Mutating a nanobody against a cyanobacterial DUF1823 protein

The target was a DUF1823 domain-containing protein from Cyanobacteriota: MTDLPPLNADTIWAILNDTIDDTIANRLVCHYLGYDDKTVDPQWLEAYPDPPNFIESRPAVVKLTRSIPPENKQLLKEQLGFGGYKVDELVPRKTRRATMANWLLSYMQQNQIPL

The binder was a nanobody, numbered sequentially along its chain, and it started as: QVQLVESGGGLVQAGGSLRLSCAASGNIDNVIRMGWYRQTPGSQRELVATIYGLNSNNAGNTNYVDSVKGRFTISGDNAKNTVYLQMSSLKPEDTAVYYCNLKSFRSGNYEYYDYWGQGTQVTVSS

In silico complex, binder last:
């Protein structure tokens, strides 16, 4: 029995539209970074020996952003047509969740996981 | 338990328009998306249109099957828990039973669950 939602378009939209809470979104990213099965890149472990909180840590989310391949920086727009949040929704929590969603899409594309 | 009530179907001439409505009630916490599917006799239900986040005005929150792009528009009214399908330039091949769909997230076991309306007939005469 999995304790995480499946990685698909519905989950990505649930993160973007705040249907899935911060804890579940953060666990998803950390899971696919490899923290759960100890396959995480040593450079991540050096900076973050324990799974980081991407909602509360700007340095962690900056590192996550930089780990997205350049060709995948715009997948939310390119694959889902997400045009961004309204100006009055632009708070750090929302933008960090969008970064997490785009990182998950990049992971899906790199690992041939369908939407 | 979720209940979905469709309305707005009927008979229309080719080139005409219809607006379908679907009102959701019951335990509608954690809604991921709503949408419209259609089915002709002897075929599987096919996706027509979906909308993520009913209160979102972002154009990227909607998705359409290719055969209806530019002719159908899905929209929502979060205050009424209602989705609409505005159907324009209707063709005989759009004739089908149209079903409202709601997908929700069950946080207890991290699964998605689909709810369906009873369907409304749309008939487009040539």
């Amino acid at each position: 029995m999995t304790d995480l939602p499946p990685l698909n378009a519905d989950t990505i939209w649930a993160i973007l539209n705040d249907t899935i809470d911060d804890t579940i979104a953060n666990r998803l990213v950390c899971h696919y970074l490899g923290y759960d099965d100890k396959t995480v890149d040593p450079q991540w472990l050096e900076a973050y020996p324990d799974p980081p909180n991407f909602i509360e840590s700007r340095p962690a989310v900056v590192k996550l952003t930089r780990s997205i391949p350049p060709e995948n920086k715009q997948l939310l727009k390119e694959q889902l047509g997400f045009g961004g949040y309204k100006v009055d929704e632009l708070v750090p929590r929302k933008t960090r969740r969008a970064t997490m969603a785009n990182w998950l899409l990049s992971y899906m594309q790199q690992n041939q996981i369908p939407l | 338990q979720v209940q979905l009530v469709e309305s707005g179907g009927g008979l229309v001439q080719a080139g005409g328009s219809l607006r379908l409505s679907c009102a959701a009630s019951g335990n509608i916490d954690n809604v991921i998306r709503m949408g419209w599917y259609r089915q002709t006799p002897g075929s599987q239900r096919e996706l027509v249109a979906t909308i993520y986040g009913l209160n979102s005005n972002n154009a990227g929150n909607t998705n359409y099957v290719d055969s209806v792009k530019g002719r159908f528009t899905i929209s929502g009214d979060n205050a009424k828990n209602t989705v609409y399908l505005q159907m324009s330039s209707l063709k005989p091949e759009d004739t089908a039973v149209y079903y409202c769909n709601l997908k929700s997230f069950r946080s207890g076991n991290y699964e998605y669950y689909d709810y369906w309306g009873q369907g409304t007939q749309v008939t487009v005469s040539s």

All structures and binding outcomes here are predictions from computer models of the complex, not measurements.

The first mutation, I32Y in CDR1, gave a large predicted loss. The isoleucine had rested against the target's D10 and T19, but with tyrosine the model could not place the nanobody reliably. The ring was probably too bulky for the space.

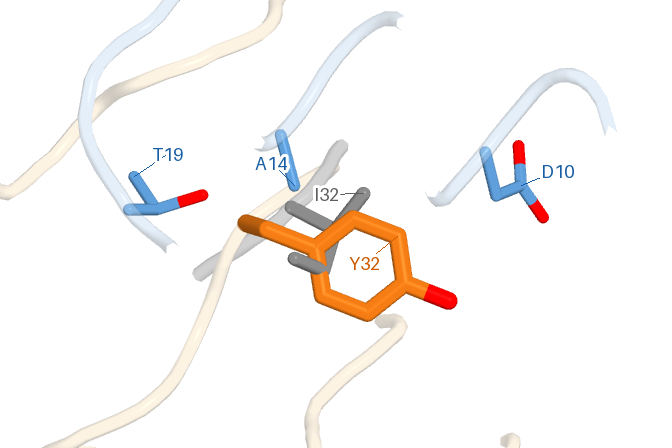
I32Y near the target's D10, A14 and T19, with the old side chain in gray, the new one in orange and target residues in blue. The close-ups each come from a single predicted structure, whose polar contacts are dashed; some don't hold up in repeat predictions, and the text doesn't count them.

Y112P, in CDR3, left predicted binding about the same. The tyrosine had lain against the target's P6 and D10 and hydrogen-bonded to T11, whereas proline only grazed P6. A few neighboring contacts also disappeared, but the binder's V31 gained a backbone hydrogen bond to the target's T19, and its F105 reached the target's A14 and T19. These may have compensated. The starting design stayed in place.

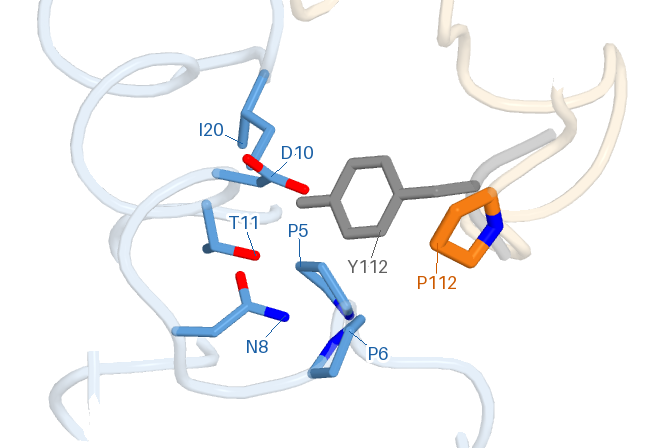
Y112P beside the target's P6, D10 and T11.

With Y52F and N57G in CDR2 and F105Y in CDR3, the modelled interface deteriorated sharply. Y52 had hydrogen-bonded to the target's D10 and leaned on W13, N57 had brushed the target's K86, and F105 had covered the target's I20 and I24. The mutant had no dependable pose. Removing a hydroxyl from a polar contact and adding one near a greasy patch could both have hurt, but their effects could not be separated.

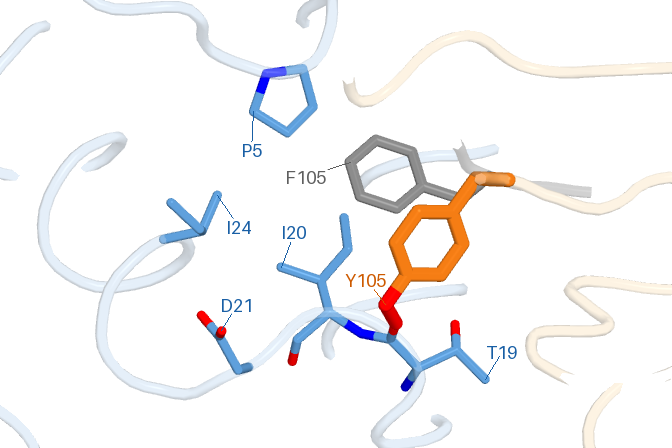
F105Y near the target's T19, I20 and I24.

N58Q, in CDR2, made no real difference to the prediction. Asparagine had skimmed the target's F82 and G84. The longer glutamine also reached the target's N17, Y85 and E89, but just as lightly, which may be why it added nothing. It was not kept.

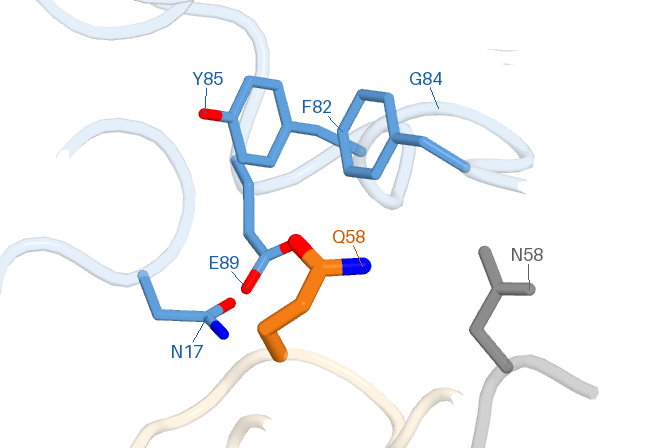
N58Q near the target's N17, F82 and E89, with the old binder laid onto the new pose.

I32V was predicted to boost binding. Valine, one carbon smaller than isoleucine, stayed against the target's D10 and traded T19 for A14. Together with the tyrosine result, this suggested a tight spot suited to a compact side chain. The mutant became the best design so far.

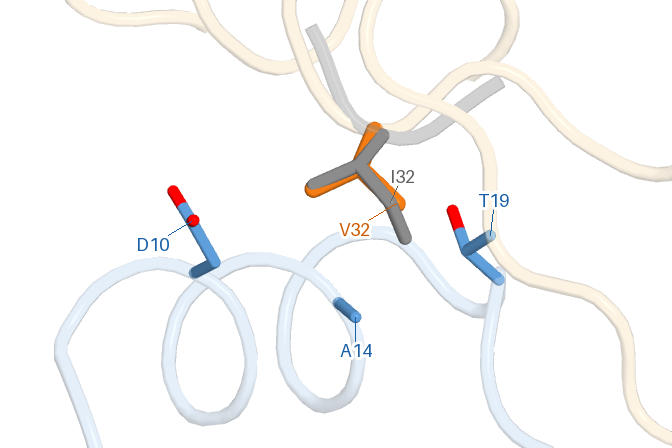
I32V with the target's D10, A14 and T19.

A mutant combining S56T in CDR2 with Y110V and Y112F in CDR3 came out ahead in the prediction. Position 56 made no lasting contact with either side chain. V110 covered the same target residues as the tyrosine had: D3, L4, P5 and I24. F112 gave up the hydrogen bonds to the target's T11 but still lay against P6, D10 and T11. Elsewhere, the binder's V32 regained the target's T19 and its F105 lost the target's P5. Nonpolar side chains plausibly suited this proline-rich end of the target, though no single mutation could take the credit. All three were carried forward.

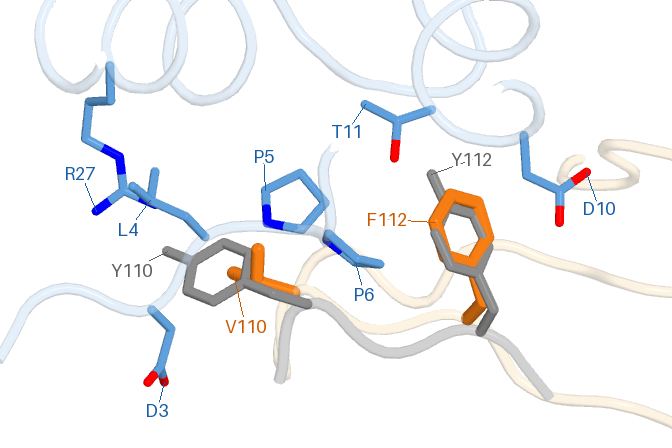
Y110V and Y112F along the target's D3, L4, P5, P6, D10 and T11.

F105V, N109Q and F112L, all in CDR3, together made a much poorer predicted binder than the best design so far. V105 met the target's T19 instead of I20 and I24, and L112 kept only a faint hold on D10 and T11, with none on P6. Position 109 stayed marginal, moving from the target's D3 to I24. Shrinking both aromatic side chains at once probably left too much nonpolar surface uncovered.

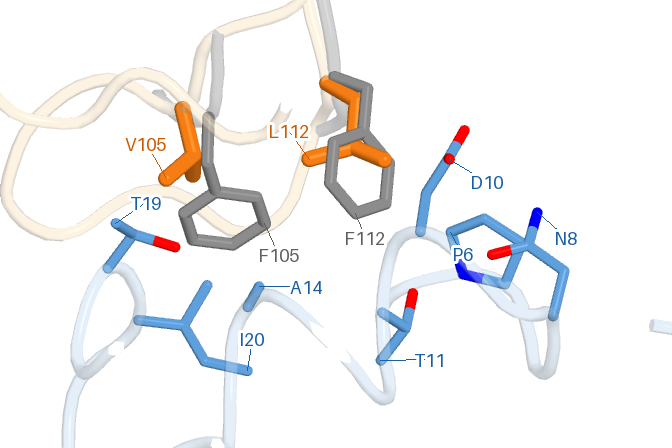
F105V and F112L near the target's P6, D10, T11, T19 and I20.

F105Y, now on its own, was predicted to diminish binding. The ring kept the target's I20 but exchanged I24 for T19, and the binder's V32 lost its own contact with T19. A hydroxyl is costly to bury without a partner, which may explain why phenylalanine suited the isoleucines better.

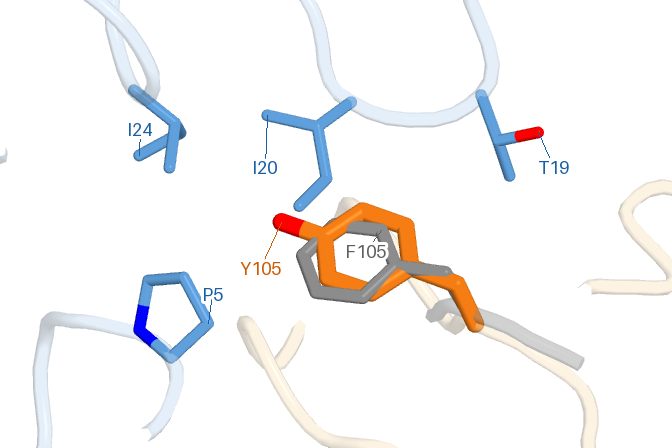
F105Y among the target's P5, T19, I20 and I24.

The combination of G53Y and N58Q in CDR2 with F105I came out behind in the prediction. Y53 made a backbone hydrogen bond to the target's N17, which glycine had only approached. Q58, at a position that had lacked a steady contact, bonded to the backbone of the target's G83 and G84, and the binder's L54 met the target's F82. However, I105 shifted from the target's I20 and I24 to T19 and I20, and the binder's V32 lost the target's A14 and T19. The packing given up may have outweighed the additions in CDR2.

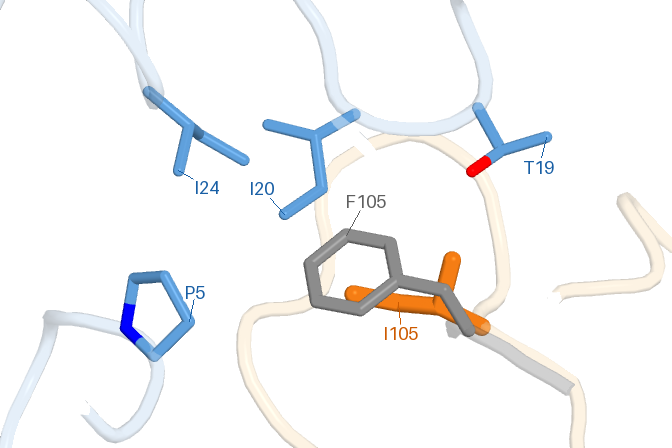
F105I near the target's T19, I20 and I24.

V31Q and R33Y in CDR1, made along with F112Y, brought a large predicted loss. V31 had been in light contact with the target's T19, R33 had formed a salt bridge with D10, and F112 had rested on P6, D10 and T11. The model found no convincing placement for the mutant. Since tyrosine had occupied position 112 in the starting design, losing the arginine's charge was the likelier cause, though it was not isolated here.

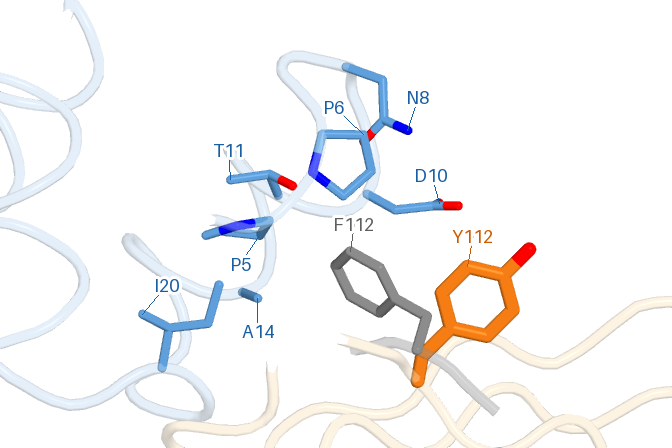
F112Y near the target's P6, D10 and T11, with the mutant laid onto the earlier design's pose.

V31L produced a predicted gain. Where valine had only brushed the target's T19, the leucine residue formed a backbone hydrogen bond to it, although the neighboring V32 lost the target's A14 and T19. As the bond involved the backbone, leucine may have helped indirectly, by adjusting how CDR1 sat. This became the best design so far.

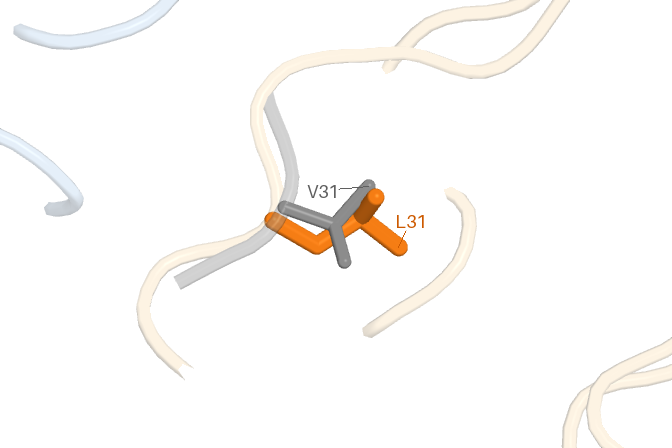
V31L, with no target residue close enough to be drawn.

F105S was predicted to diminish binding greatly. Serine hydrogen-bonded to the backbone of the target's T19 but gave up the packing on I20 and I24. The binder's G108 gained a backbone bond to the target's D21, while its L31 lost the bond to T19 and its F112 moved from the target's P6 to A14. New polar contacts apparently could not replace a large nonpolar ring.

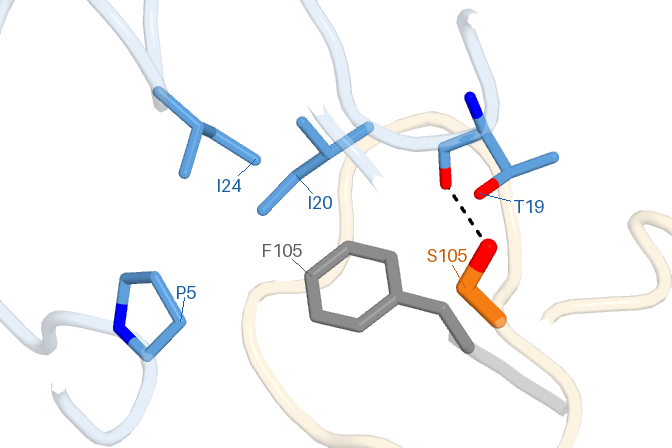
F105S near the target's T19, I20 and I24.

Combining R33K, Y52F and V110P made the modelled interface deteriorate severely. K33 preserved the salt bridge to the target's D10 but not arginine's packing against it. F52 lay against the target's D10, W13 and N17, without the hydroxyl that had bonded to D10. P110 merely skimmed the target's L4, P5 and P6, where valine had sat firmly on D3, L4, P5 and I24. The whole pose shifted, and CDR1 lost contacts with the target's T19 and D10. Each mutation looked conservative or modest, and any of them could have contributed.

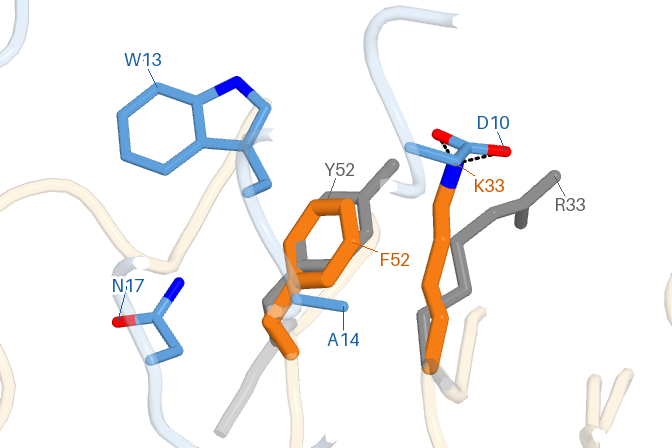
R33K and Y52F around the target's D10, W13 and N17, with the old binder laid onto the new pose.

With N58D, the prediction was essentially unchanged. Asparagine had been loosely touching the target's E89. Aspartate formed a salt bridge with the target's K86 but also put a negative charge close to E89, so attraction and repulsion may have cancelled. N58 was retained.

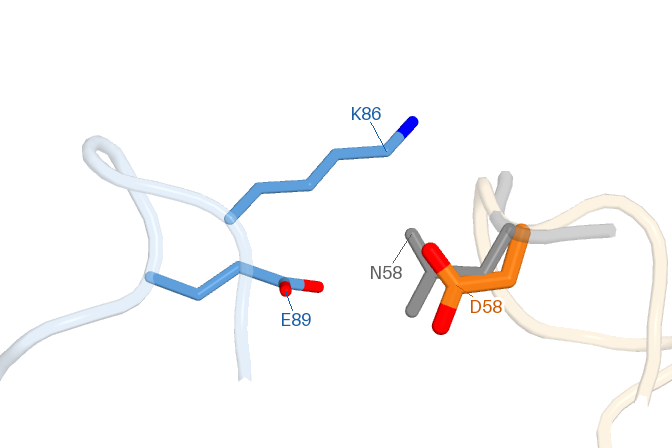
N58D with the target's K86 and E89.

R33E alone yielded a far poorer predicted binder. Arginine had both packed against and paired with the target's D10, and with glutamate no reliable pose emerged. Reversing the charge presumably turned attraction into repulsion.

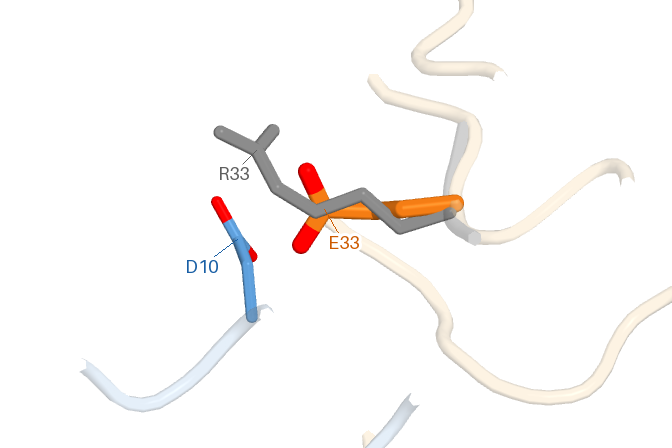
R33E and the target's D10, with the mutant laid onto the earlier design's pose.

S107T, V110G and F112G, together in CDR3, came out far behind in the prediction. S107 had only grazed the target's I24, but V110 and F112 had covered the target's D3 through P6, along with D10, T11 and I24. The model could not settle on a pose. Glycine offers no side chain for packing and makes a loop more flexible, so the two glycines were the probable cause.

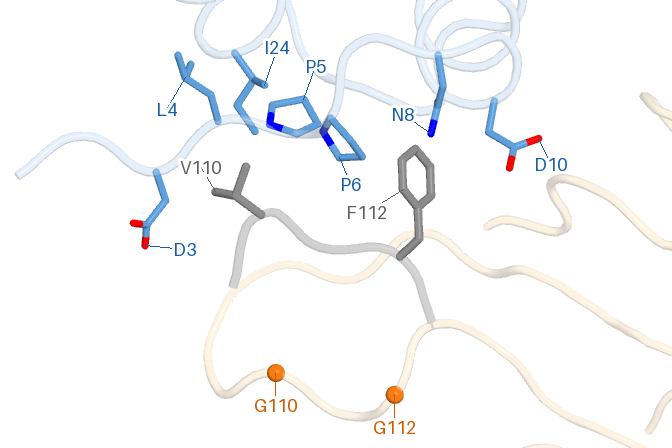
V110G and F112G near the target's L4, P5, P6, D10 and I24, with the mutant laid onto the earlier design's pose.

The best design overall carried V31L, I32V, S56T, Y110V and Y112F. It was a far better predicted binder than the starting nanobody, with a confidently modelled interface. Its sequence was: QVQLVESGGGLVQAGGSLRLSCAASGNIDNLVRMGWYRQTPGSQRELVATIYGLNTNNAGNTNYVDSVKGRFTISGDNAKNTVYLQMSSLKPEDTAVYYCNLKSFRSGNVEFYDYWGQGTQVTVSS

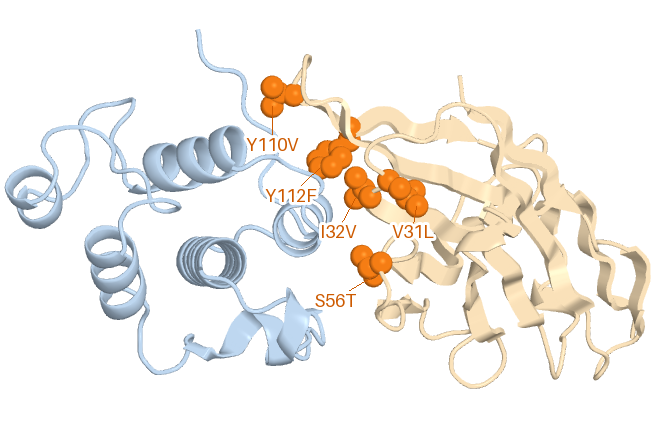
The final complex, with the target in pale blue, the binder in pale orange and the side chains that differ from the start as orange spheres.

The predictions favor a binder that surrounds the target's D10 with positive charge and a hydrogen-bonding group. R33 and K103 supplied the salt bridges, although K103 was never varied, and Y52 supplied a hydroxyl while resting on the target's W13, as did framework residue N61. Nearby, the models prefer a compact valine at binder position 32 and leucine at 31, with a backbone bond to the target's T19.

They also favor nonpolar cover from CDR3. Phenylalanine at 105, over the target's I20 and I24, outperformed every replacement tried. V110 and F112 suited the target's stretch from D3 to P6, though they were introduced together and proline at 112 was tolerated in the starting design. Binder position 58 accepted glutamine or aspartate without predicted benefit. The changes to avoid, according to the models, are a negative charge at 33, a bulky ring at 32, a polar group at 105, and probably the removal of both side chains at 110 and 112.